# A nanobody against a transposon-transfer assisting protein

On this bacterial transposon-transfer assisting protein, the nanobody covers a helical surface of hydrophobic side chains and glutamates, along with a C-terminal tail where oily and acidic residues mingle. Every structure and binding effect here is computed, not measured.

Target: MSRFTVEETNLMCIYNVGSRTDLLSELSAMQKHLQSDETELLDLTKSVIDKLTDMNDTEFESISDELIGDFELIE

Starting nanobody: QLQLVESGGGLVQAGGSMRLSCAASGFISIYAFGWHRQAPGKQRELVAKIFVGVTDYDDSVKGRFTISRDNTKNTVYLQMNSLKVEDTAVYYCAARSILSPSGESYWGQGTQVTVSS

Predicted structure:
């Protein structure tokens, strides 16, 4: 968690399909759905994309267990 | 604080269709939404969920139910087709902000759906 905030982890949990490159692809596709006035979500998504781009697959694998959660079950 | 109000429930014959609405008190773009249902004497269960560009469904409703959202109306919908008696339940809309560190969920009051044979 030290590299990602809780909010960034939440976003990754929603779009994670297993690999860093696939997650980057999903987030890039998701980004196209955002309107220009959705600045908080745009900023969050860009931050996650930048951090994922700056890490390698081995680093991603080390955090992947944190990304298995289901967003509707957070109580 | 997001407030959610469900509407559109009622009585419908098996094989029929119904659309539920979940009206939100504010902008919904940062919220993941779920429709849940609870039949008498049963646990509340997730039926469908949506966030930007992604949806998922419980196996029991795949192909029959469709979740959608309209950000301009601050409303989330559940289109229910080919209804079965087993779909009878109170349906709840729930939302969770992905921008909240605690991940708190907001719930509506529920709307009754009754499917008669």
């Amino acid at each position: 968690m030290s590299r990602f905030t809780v909010e960034e982890t939440n976003l990754m949990c929603i779009y994670n399909v297993g690999s860093r490159t696939d997650l980057l692809s999903e987030l890039s596709a998701m980004q196209k759905h955002l309107q220009s006035d959705e600045t908080e979500l745009l900023d969050l998504t860009k931050s996650v994309i930048d951090k994922l781009t700056d890490m390698n697959d081995t680093e991603f694998e080390s955090i992947s267990d944190e990304l298995i959660g289901d967003f509707e079950l957070i109580e | 604080q997001l407030q959610l109000v469900e509407s559109g429930g009622g009585l419908v014959q098996a094989g029929g269709s119904m659309r539920l609405s979940c009206a939100a008190s504010g902008f919904i773009s940062i919220y993941a939404f779920g429709w849940h249902r609870q039949a008498p004497g049963k646990q509340r269960e997730l039926v469908a969920k949506i966030f930007v560009g992604v949806t998922d469904y419980d196996d029991s409703v795949k192909g029959r139910f469709t979740i959608s959202r309209d950000n301009t109306k601050n409303t989330v919908y559940l289109q229910m087709n080919s209804l079965k008696v087993e779909d009878t339940a109170v349906y709840y809309c729930a939302a969770r902000s992905i921008l909240s560190p605690s991940g708190e969920s907001y719930w509506g009051q529920g709307t009754q759906v009754t499917v008669s044979s």

Numbering is sequential along each chain, with no antibody scheme. Edits are always in the binder, and each mutant is compared with the parent sequence, the best design so far.

## The helical face and the tail's phenylalanine

Q: Binder V52 touches target M30, H33 and L34, and I98 touches target L41. They also make backbone hydrogen bonds to target Y15 and N10, respectively. Is V52→Y/I98→N deleterious to binding?

A: Yes, it is predicted to be deleterious. No reliable binding arrangement emerges. Bulk at 52 or polarity at 98 could be responsible.

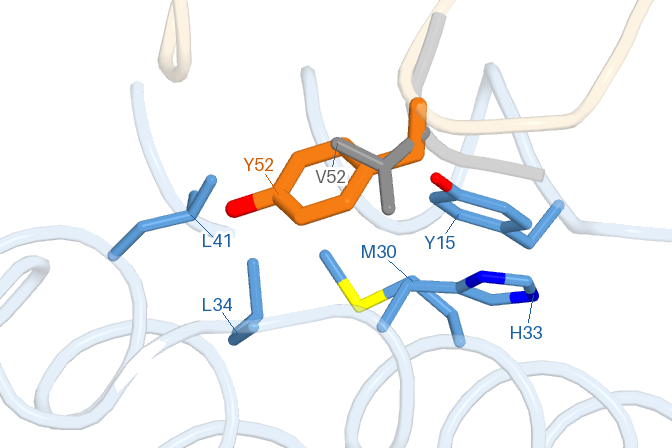
V52→Y is overlaid on the parent's pose, old side chain gray and new orange, with target Y15, M30, H33 and L34 in blue. Only one of the repeated predictions is pictured each time, with dashes for its possible hydrogen bonds; the description keeps to bonds found in a majority of the models.

Q: Binder A32, in CDR1, rests against target F71. Does the A32→L mutant lose affinity?

A: No, it gains predicted affinity and becomes the parent sequence. Leucine reaches both target F71 and L73, probably covering the hydrophobic tail better, although binder I98 loses touch with target L41.

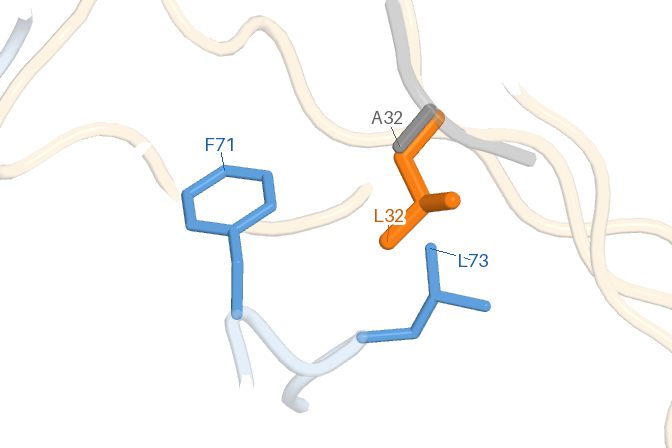
A32→L is shown beside target F71 and L73.

Q: Binder I98, in CDR3, now leans on target F71. Does I98→N alone impair binding?

A: Yes, predicted binding is severely impaired. The complex cannot be modelled with confidence, suggesting that a polar amide suits this hydrophobic spot poorly.

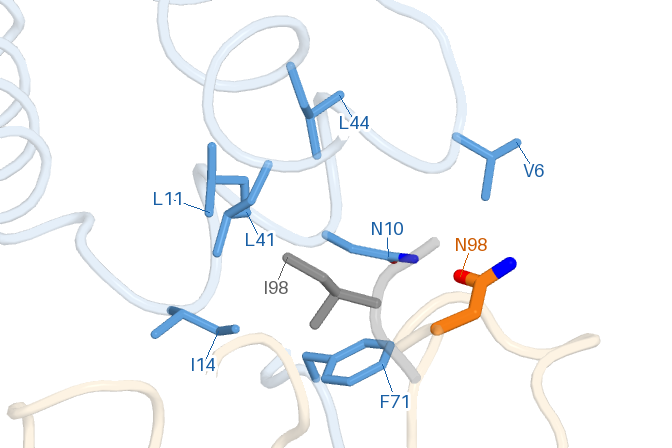
I98→N is overlaid on the parent's pose near target N10, L11 and F71.

Q: Binder L32 spans target F71 and L73. How does L32→I stack up against the parent sequence?

A: Behind it in predicted binding. Isoleucine keeps both partners and adds target I14, but binder R44 and R96 lose tail contacts. Branching nearer the backbone may shift how the tail sits.

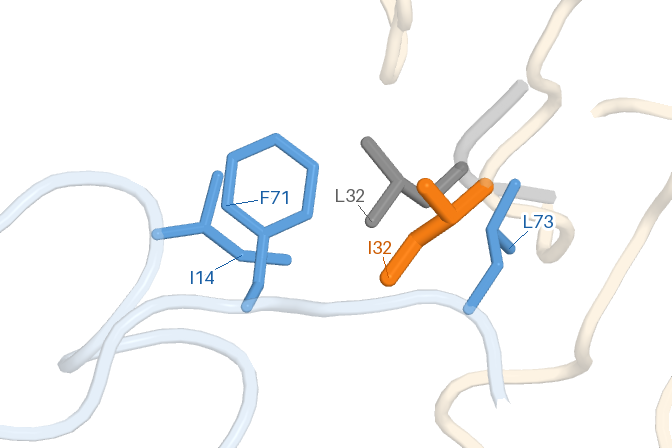
L32→I appears with target I14, F71 and L73.

## The acidic residues and their hydrophobic neighbors

Q: Binder R96 touches target F71 and I74 and hydrogen-bonds to the target E72 backbone, while L99 meets target E40. Does R96→F/L99→R strengthen, weaken or preserve binding?

A: It weakens binding, by this estimate. F96 touches target F71 and L73, and R99 touches target E7 and forms a salt bridge with E40. These gains may not repay the lost E72 bond and the polar links to target E38 and E75 that also disappear.

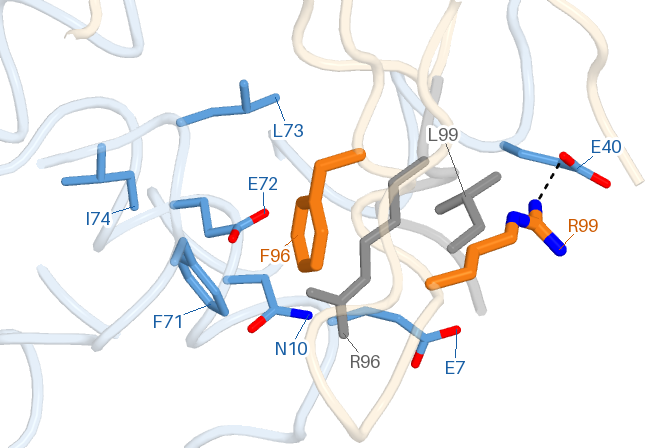
R96→F/L99→R is drawn with target E7, E40, F71, E72 and L73.

Q: In CDR1, binder F27 lies against target E38, and F33 grazes target L73. Where does F27→R/F33→L stand relative to the parent sequence?

A: Far behind in predicted binding. With no dependable model of the complex, neither edit can be singled out.

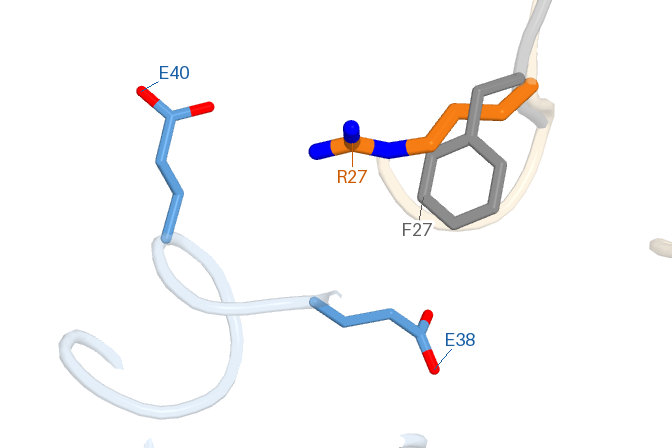
F27→R is overlaid on the parent's pose beside target E38 and E40.

Q: Binder V52, in CDR2, nestles among target M30, H33 and L34, with a backbone hydrogen bond to target Y15. Is V52→F deleterious?

A: Yes, according to the prediction. The ring keeps target M30 and L34 and reaches L41, but gives up H33 and the Y15 bond. It may be too large to sit as valine does.

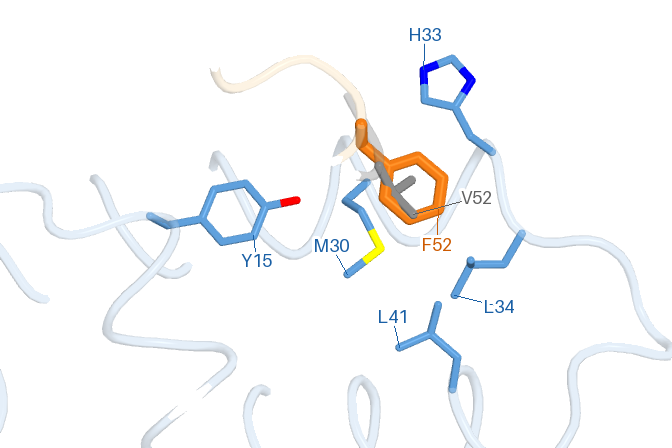
V52→F sits among target Y15, M30, H33, L34 and L41.

Q: Binder L32 contacts target F71 and L73, while F51 covers target I14, Y15 and L41. Does the L32→A/F51→L mutant lose affinity?

A: Yes, a large loss is predicted, and no convincing complex forms. Alanine has already fared worse than leucine at 32, and shrinking both residues plausibly loosens the hold on tail and helices together.

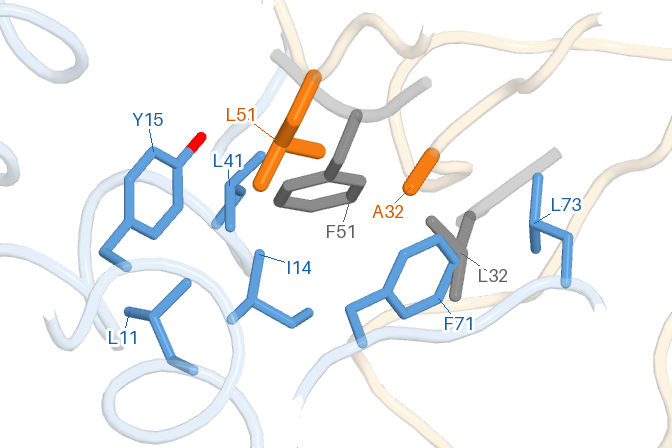
L32→A/F51→L is shown with target I14, Y15, L41, F71 and L73.

Q: Binder S29 hydrogen-bonds to target E38, and L99 touches target E40. Does S29→I/L99→S impair binding?

A: No, predicted binding is about the same, and the parent sequence stays. I29 trades the hydrogen bond for packing against target L34, E38 and L41, while S99 meets target E7. Gains and losses may cancel.

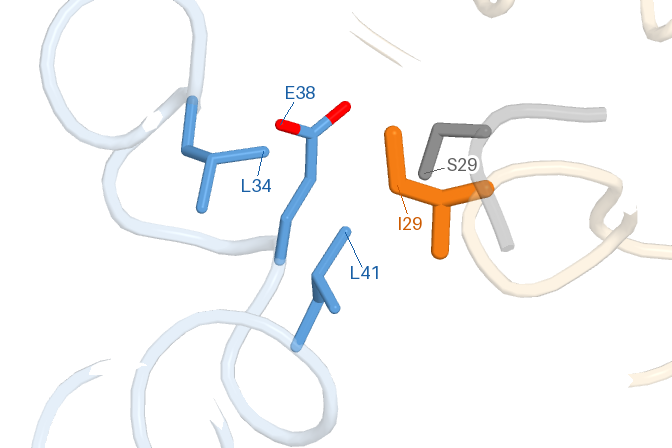
S29→I appears beside target L34, E38 and L41.

## The tail and the first helix

Q: Binder L32 lies against target F71 and L73. How does L32→P compare with the parent sequence?

A: Far behind it in computed binding, with no trustworthy placement on the target. Proline lacks leucine's reach and may also distort the CDR1 backbone.

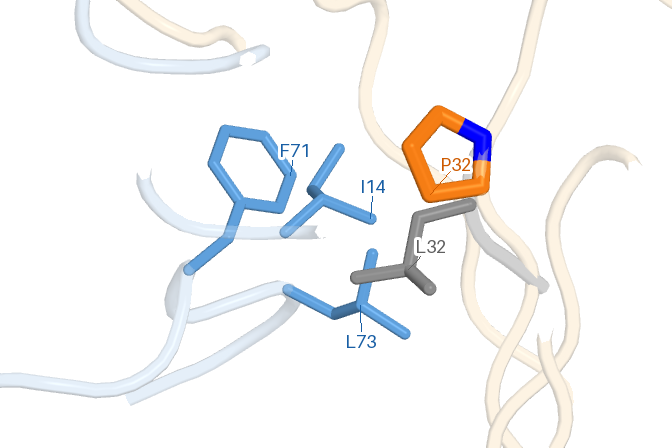
L32→P is drawn with target I14, F71 and L73.

Q: Binder F33 brushes target L73, and I98 contacts target F71. What is the best estimate for F33→M/I98→V: stronger, weaker or unchanged binding?

A: Stronger, by this estimate, and both edits carry forward. M33 still only brushes target L73. V98 keeps target F71 and adds L11 and a backbone hydrogen bond to N10. A smaller hydrophobic residue may seat CDR3 better, though neither edit is tested alone.

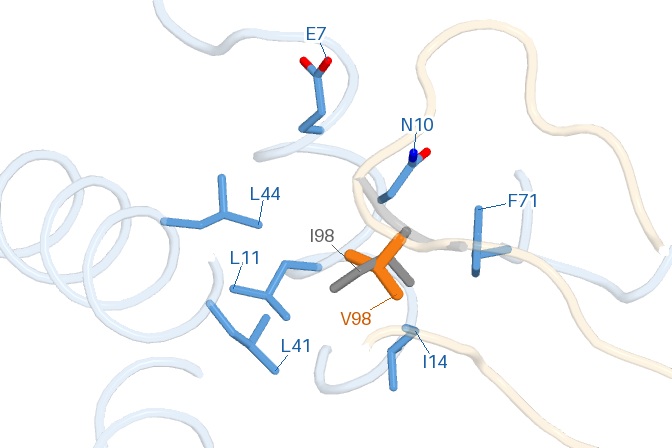
I98→V is shown near target N10, L11 and F71.

Q: Binder I30 has no consistent target partner, and P101 touches target E7. Where does I30→S/P101→S stand against the parent sequence?

A: Ahead in predicted binding, so it becomes the new parent. S30 grazes target L41, S101 meets target V6, and binder F51 gains target L11. Together the serines may let the loops settle against the helices.

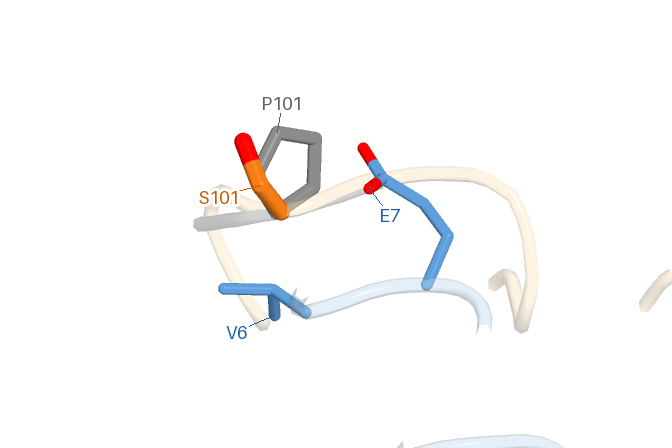
P101→S appears beside target V6 and E7.

Q: Binder G103, in CDR3, makes only glancing contact with target I74. Is G103→T deleterious to binding?

A: Yes, strongly so in the prediction. Threonine merely skims target V6, N10 and E72, while binder L32, L99 and W107 each lose an interaction. The loop may need a backbone shape that glycine adopts more easily.

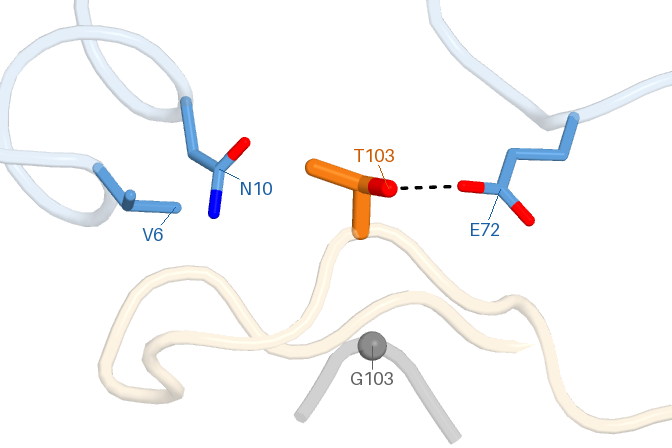
G103→T is drawn with target V6, N10 and E72.

Q: Binder S101 touches target V6, while S105 contacts target I74 and hydrogen-bonds to its backbone. Does the S101→T/S105→I mutant lose affinity?

A: No, it gains predicted affinity, and both edits are kept. T101 stays on target V6, and I105 exchanges the hydrogen bond for packing along target L73, I74 and E75. In the binder framework, H36 gains a hydrogen bond to the target L73 backbone, and W107 switches its bond from target I74 to E75. Broader tail coverage is a likely reason, though either edit could contribute.

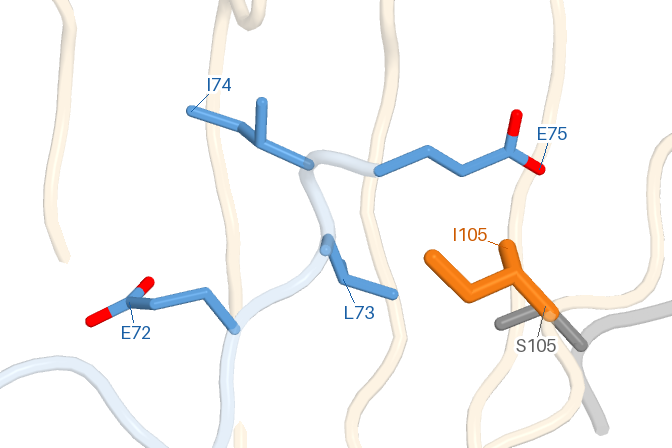
S105→I lies alongside target E72, L73, I74 and E75.

## Around target Y15 and H33

Q: Binder G53, in CDR2, lightly touches target H33. Does G53→S impair binding?

A: Yes, modelled binding is greatly impaired. Serine presses against target H33, but binder L32 loses target E72 and L73, and binder H36 loses its hydrogen bond to the tail. The cost may therefore arise away from the edit.

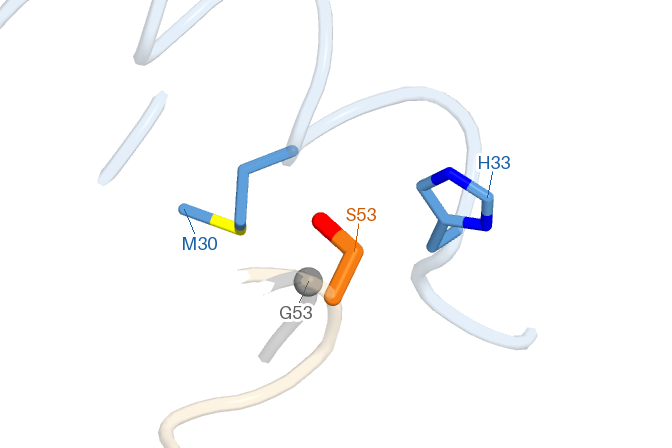
G53→S is shown with target M30 and H33.

Q: Binder V52 retains its contacts with target Y15, M30, H33 and L34, while A94 skims target L73. How does V52→F/A94→G stack up against the parent sequence?

A: Far behind it in predicted binding. F52 again gains target L41 and loses the Y15 bond, while G94 still skims target L73. Glycine might add unwanted flexibility at the base of CDR3, but the contacts do not explain so large a drop.

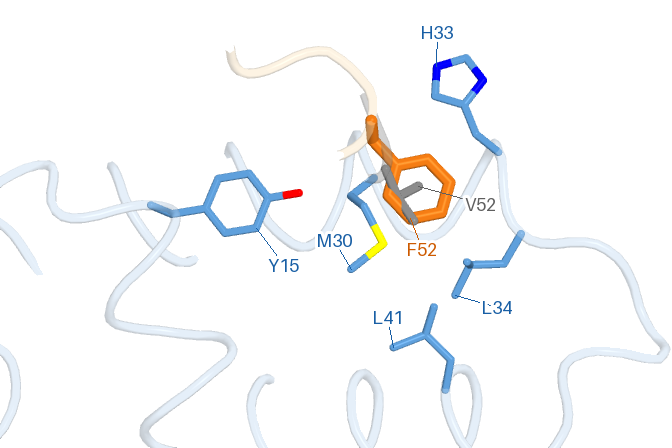
V52→F appears among target Y15, M30, H33, L34 and L41.

Q: Binder G53 is only just in contact with target H33. Does G53→T strengthen, weaken or preserve binding?

A: It roughly preserves binding, by this estimate, and the parent sequence stays. T53 meets target H33, and both it and binder F51 hydrogen-bond to target Y15, perhaps compensating as binder V52 loses both partners. Since the smaller serine fares much worse, size alone cannot explain this position.

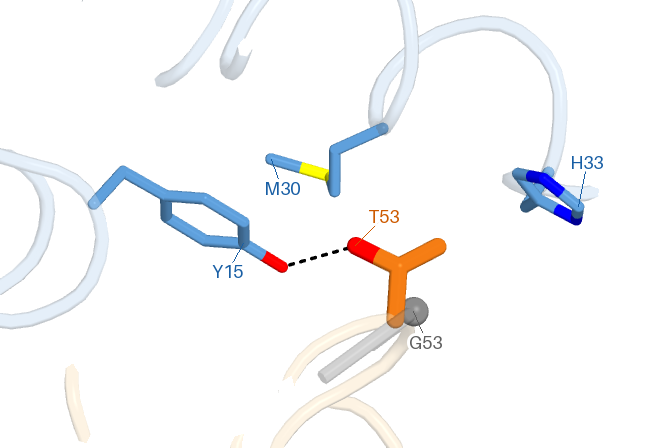
G53→T is drawn beside target Y15, M30 and H33.

## What this target wants from a binder

The best design carries I30→S/A32→L/F33→M/I98→V/P101→T/S105→I and is predicted to bind far better than the start, with a confidently modelled interface.

Final nanobody: QLQLVESGGGLVQAGGSMRLSCAASGFISSYLMGWHRQAPGKQRELVAKIFVGVTDYDDSVKGRFTISRDNTKNTVYLQMNSLKVEDTAVYYCAARSVLSTSGEIYWGQGTQVTVSS

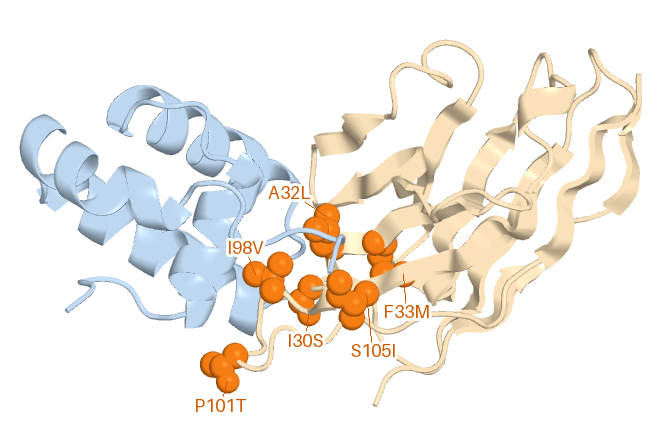
The whole final complex shows the target in pale blue and the binder in pale orange, with side chains that differ from the start as orange spheres.

The predictions favor a binder that holds helices and tail together. On the helices, that means an aromatic F51 over target L11, I14, Y15 and L41, and a compact V52 with its backbone hydrogen bond to target Y15. A small hydrophobic V98 bridges target L11 and F71. Along the tail, they favor aliphatic L32 and I105, supported by polar contacts from binder H36, K49, R96 and W107. Small polar residues suit binder positions 30 and 101, and methionine suits 33, although these, like V98 and I105, are only tested in pairs.

In the binder, the predictions argue against aromatic bulk at 52, asparagine at 98, serine at 53, threonine at 103, and alanine, isoleucine or proline at 32. They also favor judging an edit across the whole interface, since a new local contact often comes with a lost hold on the tail.